# Tuning a minibinder against a peptidase A2 domain-containing protein

The target is a peptidase A2 domain-containing protein, possibly just one domain of it. The site spans exposed strands, neighboring loops and a short helix, mixing nonpolar side chains with charged ones.

Target sequence: MILFRYKKEEGESGSIVKRPVADVFLKSIDGPWIEFHPYIDSGADLTMIPLSLGKLLGFKKRDGKIKRIGGISGSAPVIFVRGQIKIGDYQFSIRLAWCQTENVPPLLGRADIFDQFDIIFKQTEELILFEKRKLKQA

The starting minibinder, 65 residues long: VSITLTFDERRGQFRLDLDERSARILRRILGLPPSDRSTVFYFIGDTGRQAERFVRRLARVLREN

The two are predicted to dock like this:
């Protein structure tokens, strides 16, 4: 069982809000695992990383074609890539939306992750639990 | 941009020391909270050559910001 804690941040109104954040690692190409701290976002189809984080991981614009993804604040240009993520002791391949702008927060989305874990949000306790899903026997 | 790469023998890990501006940019890239003041970062690299290559990539990214 993997534990993360809510982080207290200043919201748009100036009041303190509690946001669910995971502390996870992405493998850089020919380099170290890079720890990053995405918001856990069940409303996001894909894990999303900003431009500079993708560059730091070693992704190049030639790794894919730019496509646009819609969102609340309009569409964002992305390149779809695959990466290796480590959550706790579990390492696996995921799809990433590599946003070609800097003005997006890193997000931990559903694809390739929510099938691996049951995610329990205990906001009153300021805790998030990742419980590895067990393979059911036929 | 000032990046110092050393090997920390006590931790068995590579250590990056950054100037304040560069550290602030890296903290943002990694999603660390605004209250974080870290200017020292550790990572596990397999070789010194891999660590130096990563530092060159990091320096390029920081200059672009």
């Amino acid at each position: 069982m993997i534990l993360f804690r809510y982080k207290k941040e200043e919201g748009e109104s100036g009041s303190i809000v509690k946001r669910p954040v995971a502390d996870v690692f992405l493998k850089s190409i020919d380099g170290p695992w890079i720890e990053f701290h995405p918001y856990i976002d069940s409303g996001a189809d894909l894990t999303m990383i900003p431009l500079s984080l993708g560059k730091l991981l070693g992704f190049k614009k030639r790794d894919g074609k730019i496509k646009r993804i819609g969102g609340i604040s309009g569409s964002a240009p992305v390149i779809f890539v695959r990466g290796q993520i480590k959550i706790g002791d579990y390492q696996f391949s995921i799809r990433l939306a590599w946003c070609q702008t800097e003005n997006v927060p890193p997000l931990l989305g559903r694809a390739d992750i929510f099938d691996q874990f049951d995610i329990i949000f205990k906001q009153t306790e300021e805790l998030i639990l990742f419980e590895k899903r067990k393979l059911k026997q036929a | 941009v000032s990046i110092t790469l050393t090997f920390d023998e006590r931790r068995g890990q590579f250590r990056l020391d950054l100037d304040e501006r560069s550290a602030r940019i890296l903290r943002r890239i990694l999603g660390l909270p605004p209250s974080d003041r870290s200017t020292v970062f550790y990572f596990i690299g397999d070789t010194g050559r891999q660590a130096e290559r990563f530092v060159r990539r990091l320096a390029r990214v920081l200059r672009e910001n």

Structures and binding effects alike are computed rather than measured, so they may be mistaken. Each round mutates the incumbent, meaning the best design so far, and is compared with it.

## Round 1

Binder Arg28 goes to Tyr and Phe54 to Met. Arg28, in helix 1, has no stable target contact, while Phe54, in helix 2, rests against target Pro32, Ile34 and Leu56. Predicted binding is about the same, so the incumbent stays.

Met54 keeps those partners, and Tyr28 grazes target Glu102 and Asn103. Elsewhere, binder Ile44 gains a backbone hydrogen bond with target Trp33, while binder Arg53 loses its salt bridge to target Asp30. Methionine is probably large and nonpolar enough to stand in for the ring.

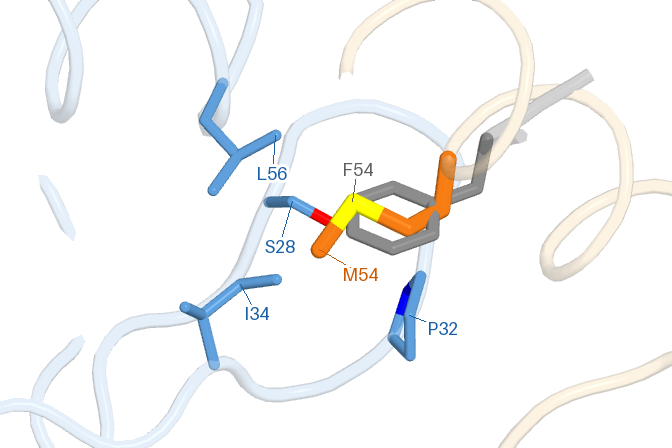
Binder Phe54 (gray) to Met (orange), with target Ser28, Pro32, Ile34 and Leu56 in blue. Each close-up shows one of several predicted models, with close polar atoms joined by dashes; a bond that most other predictions lack is treated as absent in the text.

## Round 2

The binder mutations are Ile29 to Tyr, Gly31 to Phe and Arg57 to Leu. Ile29, in helix 1, touches target Ser52 and Leu53, and loop residue Gly31 skims target His37 and Pro106. Arg57, in helix 2, lies along target Leu56 and Gly58 and hydrogen-bonds to the backbone of target Ile29 and Leu56.

The result is a large predicted loss, and the set is dropped. The binder cannot be placed reliably, so no new contacts can explain it. Crowding by the rings and loss of arginine's hydrogen bonds are both plausible.

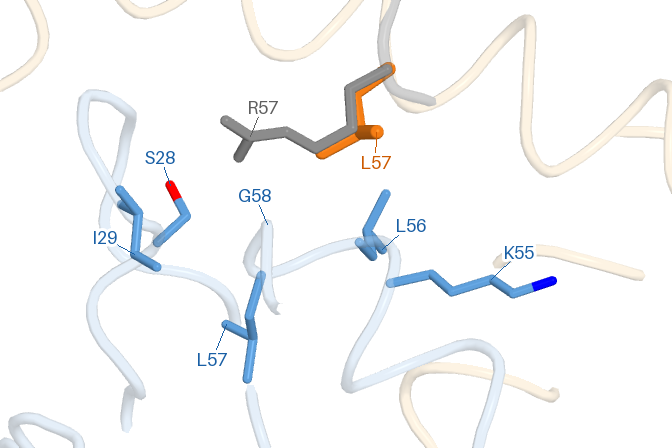
Binder Arg57 to Leu, with target residues including Ile29, Leu56 and Gly58.

## Round 3

Binder Phe43 changes to Met and Asn65 to Gln. Phe43, in strand 3, sits on target Pro32, and the terminal Asn65 hydrogen-bonds to target Ser52. The pair is expected to enhance affinity and joins the incumbent.

Both replacements keep those contacts, and binder Ile44 now leans on target Phe25 and Trp33. A flexible methionine may let the strand settle closer, though glutamine's longer reach could also contribute.

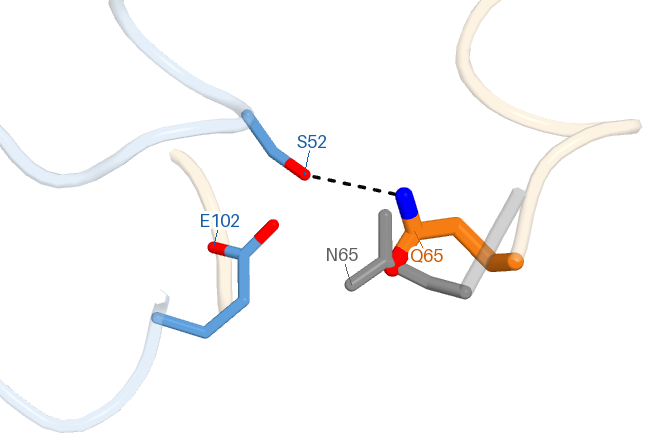
Binder Asn65 to Gln, with target Ser52 and Glu102.

## Round 4

This round takes binder Phe14 to Trp, Ile44 to Asp and Arg63 to Glu. Phe14 (strand 2) and Arg63 (helix 2) make no lasting target contact. Ile44 (strand 3) touches target Phe25 and Trp33 and shares a backbone hydrogen bond with the latter. Together the mutations are predicted to diminish binding, and none is kept.

Asp44 trades those interactions for a salt bridge to target Lys86, while Trp14 and Glu63 find no partner. An exposed ion pair is probably poor compensation for nonpolar contact and strand pairing, although Asp44 is not tested alone.

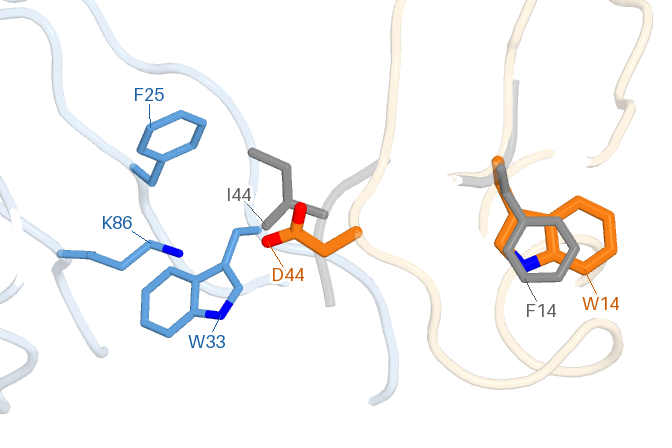
Binder Ile44 to Asp and Phe14 to Trp, with target Phe25, Trp33 and Lys86.

## Round 5

Binder Ile29 goes to Phe, Ile44 to Met and Arg57 to Gly. On the target, their respective partners are Ser52 and Leu53; Phe25 and Trp33; and Ile29, Leu56 and Gly58. This combination is expected to reduce affinity and is discarded.

Phe29 meets target Ser52 and Glu102, leaving Leu53. Met44 preserves isoleucine's interactions and adds target Lys86. Gly57 only brushes target Leu56, so the missing arginine hydrogen bonds are a reasonable suspect, though the mutations cannot be separated.

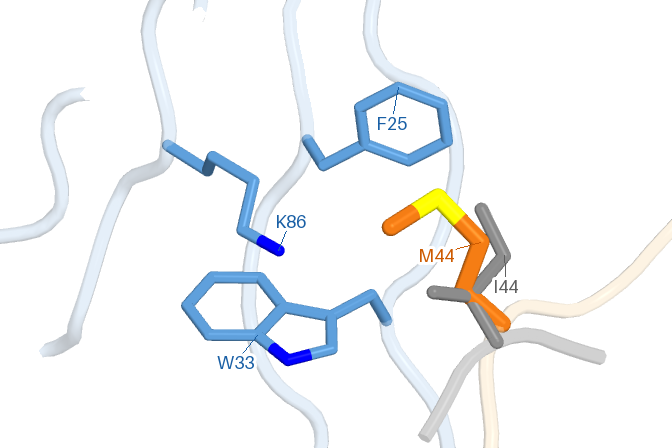
Binder Ile44 to Met, with target Phe25, Trp33 and Lys86.

## Round 6

The only mutation is binder Phe14 to Met, at a strand position without steady target contact. It is predicted to boost binding and is carried forward.

Met14 makes no steady contact either, so the interface does not explain the gain. A better fit within the binder's own fold is one possibility.

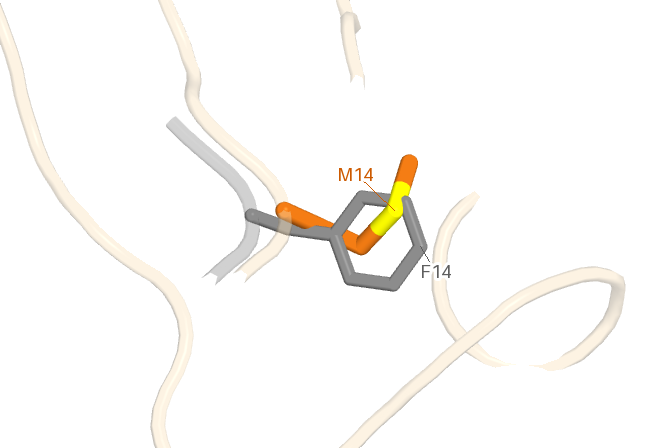
Binder Phe14 to Met, with no target residue near enough to draw.

## Round 7

In the binder loop after helix 1, Gly31 goes to Asn, Leu32 to Ala and Pro33 to Ser. Gly31 lightly touches target Lys7 and His37, Leu32 grazes target Glu35 and His37, and Pro33 has no regular partner. A predicted gain makes this the new incumbent.

Asn31 hydrogen-bonds to the backbone of target His37 and nestles against Tyr39 and Pro106. Ala32 skims target His37, and Ser33 meets target Lys7. Binder Leu30 gains contact with target Phe36 and recovers the starting design's backbone hydrogen bond with His37, while binder Met14 reaches target Pro32. The remodelled loop as a whole probably follows the target backbone more closely.

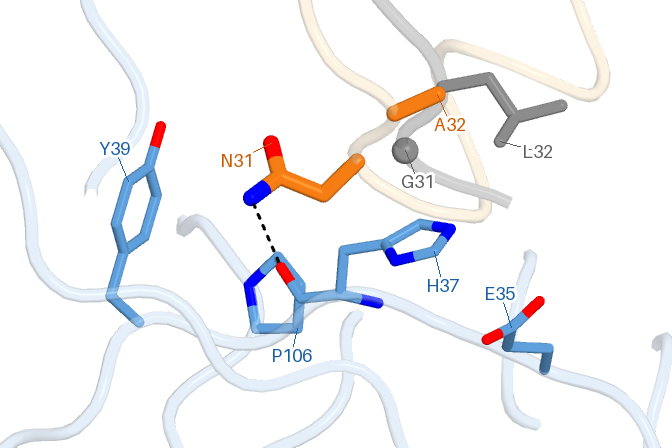
Binder Gly31 to Asn and Leu32 to Ala, with target Glu35, His37, Tyr39 and Pro106.

## Round 8

Binder Tyr42, a strand 3 residue with no persistent target contact, changes to Leu. This is expected to reduce affinity sharply, so tyrosine stays.

Leu42 now contacts target Pro32 and Ile34, while binder Met43 leaves Pro32 and picks up target Phe25. Binder Leu30 loses target Phe36, and binder Pro34 loses target Glu9. The strand appears to shift, so the new contacts may signal a disturbed interface.

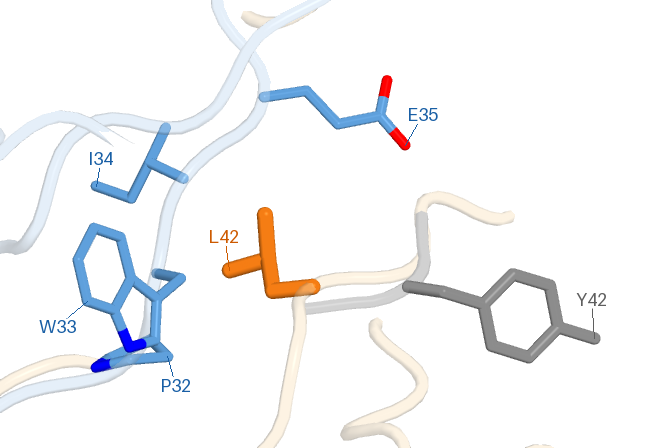
Binder Tyr42 to Leu, with target Pro32, Trp33, Ile34 and Glu35.

## Round 9

Binder Thr4 to Arg alters a strand 1 position that has no stable partner on the target. Expected affinity is essentially unchanged, and the incumbent stands. Arg4 finds no partner either, which probably explains the indifference.

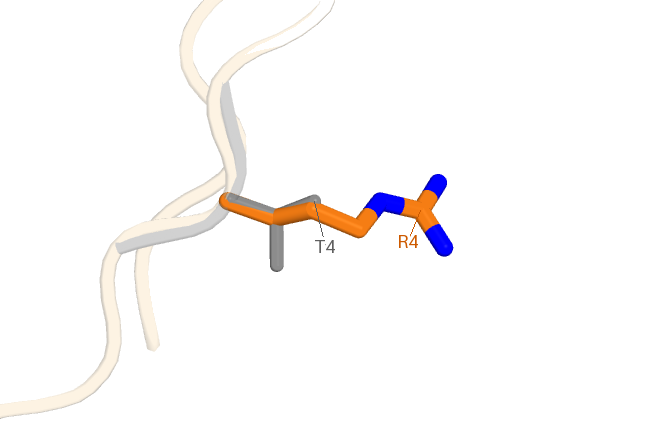
Binder Thr4 to Arg, with no target residue close enough to show.

## Round 10

Binder Glu9 to Pro, in a loop, is paired with Tyr42 to Leu. Neither original residue consistently touches the target. The predicted loss is large, and both are dropped.

Pro9 stays out of contact, and Leu42 lands on target Pro32 and Ile34 with the same rearrangement as in round 8. The leucine seems sufficient to explain the result.

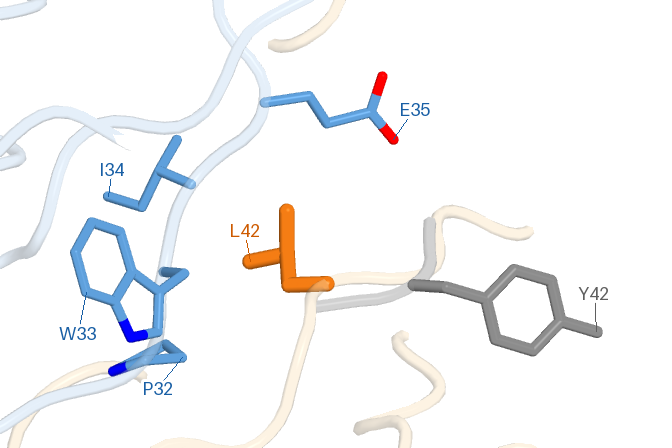
Binder Tyr42 to Leu, shown with target Pro32, Trp33, Ile34 and Glu35.

## Round 11

Here binder Tyr42 to Leu comes with Gly45 to Ala. Tyr42 lacks a steady target partner, and Gly45, just past strand 3, grazes target Pro32. Binding is predicted to stay roughly level, leaving the incumbent in place.

Ala45 sits against target Pro32, and this time Leu42 stays off the target. Binder Arg53 forms a salt bridge with target Asp30, although binder Ile44 loses its packing against target Phe25 and Trp33. Ala45 is the only difference from round 8, so it offsets the leucine's predicted cost, perhaps by discouraging the strand shift.

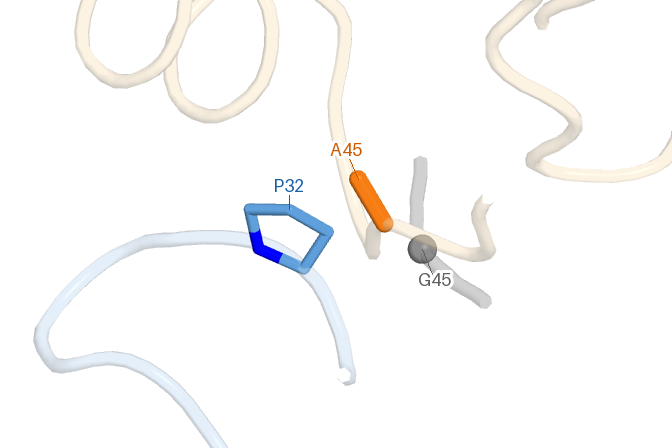
Binder Gly45 to Ala, with target Pro32.

## Round 12

Binder Pro34 goes to Gly, Tyr42 to Leu and Gly48 to Arg. Loop residue Pro34 rests on target Glu9, while Tyr42 and loop residue Gly48 have no regular contact. The set is predicted to diminish binding and is not kept.

Gly34 and Arg48 make no lasting contact. Leu42 takes up the role of binder Ile44, touching target Phe25 and Trp33 and pairing with the Trp33 backbone, while binder Phe41 moves onto target Pro32 and Ile34. This suggests that the strand slips by two residues into a less favorable register.

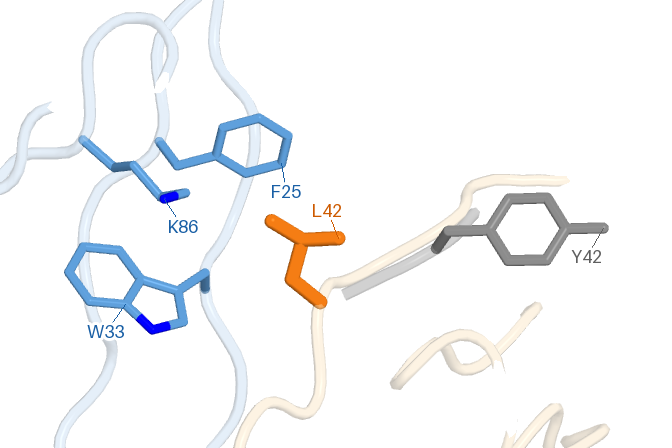
Binder Tyr42 to Leu, with the old binder overlaid on the new pose beside target Phe25, Trp33 and Lys86.

## Round 13

Binder Gln50, which lies against target Asp30 from helix 2, changes to Glu. There is no appreciable change in predicted affinity, and glutamine stays.

Glu50 keeps the contact but brings like charges together. Solvent exposure may soften the repulsion.

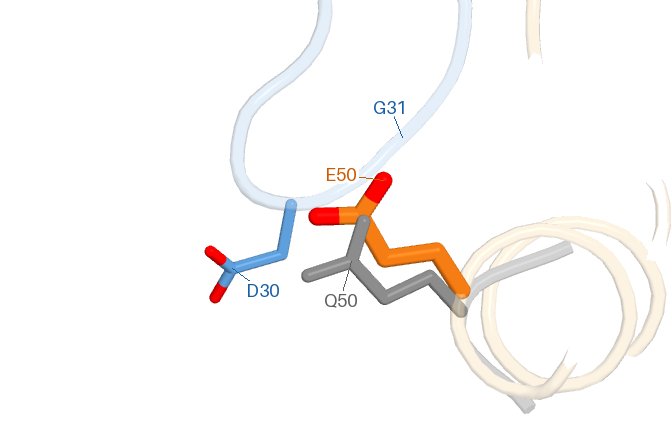
Binder Gln50 to Glu, with target Asp30 and Gly31.

## Round 14

Binder Phe54 to Lys replaces the ring that covers target Pro32, Ile34 and Leu56. A large predicted loss follows, and the incumbent holds.

Lys54 retains target Pro32 and hydrogen-bonds to the backbone of target Trp33, but abandons Ile34 and Leu56. Binder Met43 also loses target Ile34. Since methionine is tolerated in round 1, the likely problem is putting a charge in a nonpolar patch, more than losing aromaticity.

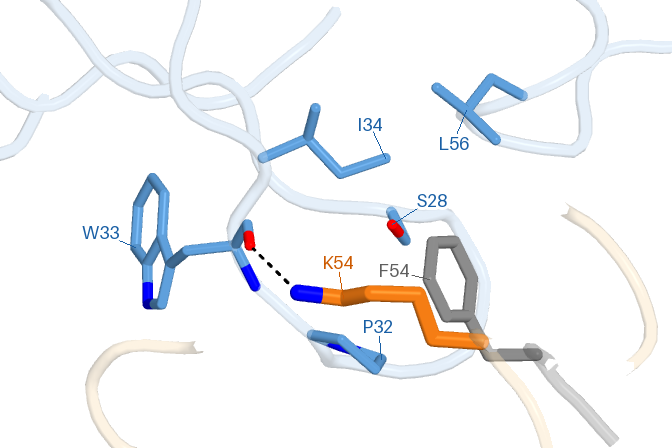
Binder Phe54 to Lys, with target Ser28, Pro32, Trp33, Ile34 and Leu56.

## Round 15

In binder helix 2, Phe54 goes to Pro and Leu58 to Val. Both original residues touch target Leu56, and Phe54 also covers target Pro32 and Ile34. The pair is expected to reduce affinity and is set aside.

Pro54 reaches only target Asp30 and Pro32, while Val58 keeps target Leu56. The smaller side chains probably underfill the patch, and proline may also strain the helix.

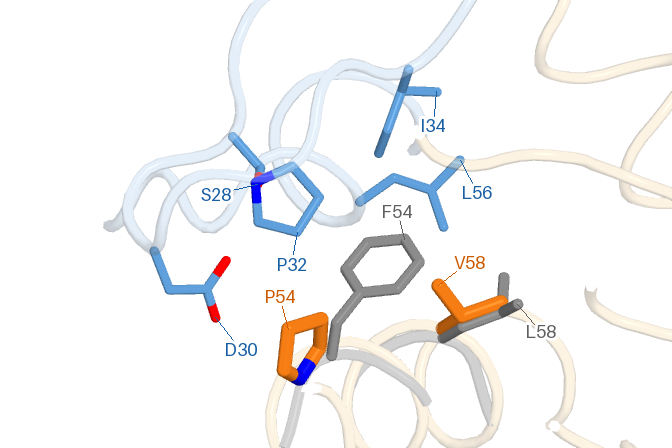
Binder Phe54 to Pro and Leu58 to Val, with target residues including Asp30, Pro32, Ile34 and Leu56.

## Round 16

Binder Pro34 to Gly is combined with Gly45 to Ala. Pro34 contacts target Glu9, and Gly45 brushes target Pro32. Predicted binding hardly moves, so neither mutation is adopted.

Gly34 gives up its contact. Ala45 settles on target Pro32, which binder Met14 no longer reaches. These effects may cancel, or each may simply be small.

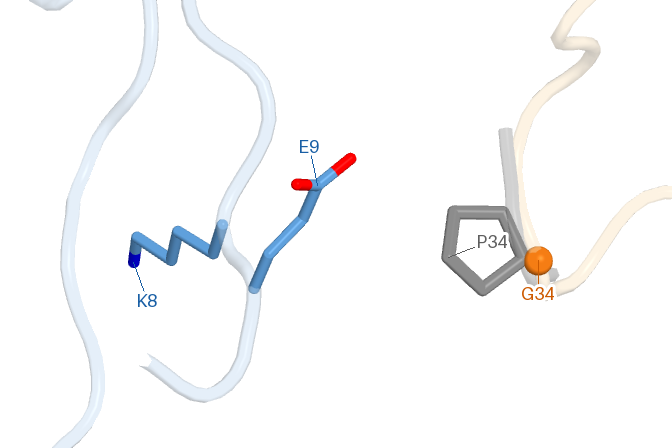
Binder Pro34 to Gly, with target Lys8 and Glu9.

## The resulting design

The best design comes from round 7 and is predicted to bind far better than the start, with a confidently modelled interface. It carries Phe14 to Met, Gly31 to Asn, Leu32 to Ala, Pro33 to Ser, Phe43 to Met and Asn65 to Gln.

Final sequence: VSITLTFDERRGQMRLDLDERSARILRRILNASPSDRSTVFYMIGDTGRQAERFVRRLARVLREQ

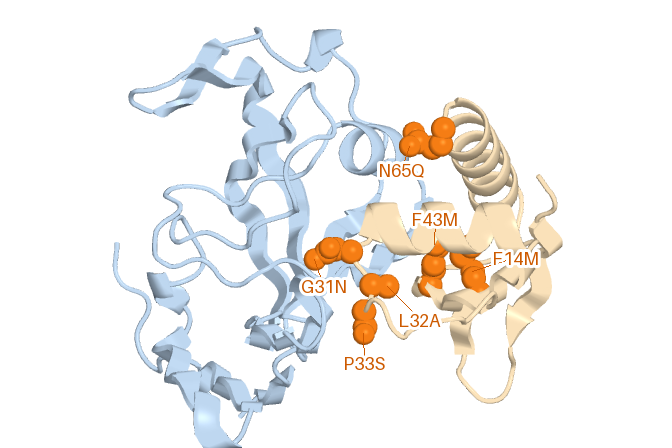
The whole final complex, with the target in pale blue, the binder in pale orange and side chains that differ from the start as orange spheres.

## What this target wants

The predictions favor nonpolar cover over target Pro32, Ile34 and Leu56. That means a large hydrophobic side chain at binder position 54 (Phe, with Met apparently tolerated), supported by binder Met14, Met43 and Leu58. Alongside, they favor a nonpolar residue at binder position 44 against target Phe25 and Trp33, with its backbone paired to Trp33.

Around that center, the favored design hydrogen-bonds to the target backbone through binder Leu30, Asn31 and Arg57. At the target helix, binder Ile29 covers Leu53, binder Glu64 pairs with Lys55, and binder Gln65 hydrogen-bonds to Ser52.

The predictions argue against lysine at binder position 54 and against Tyr42 to Leu without Ala45, even though that tyrosine has no steady target contact. Less certainly, because they are tried only in combination, they disfavor proline at binder position 54, aspartate at 44, and aromatic rings at 29 together with removal of Arg57.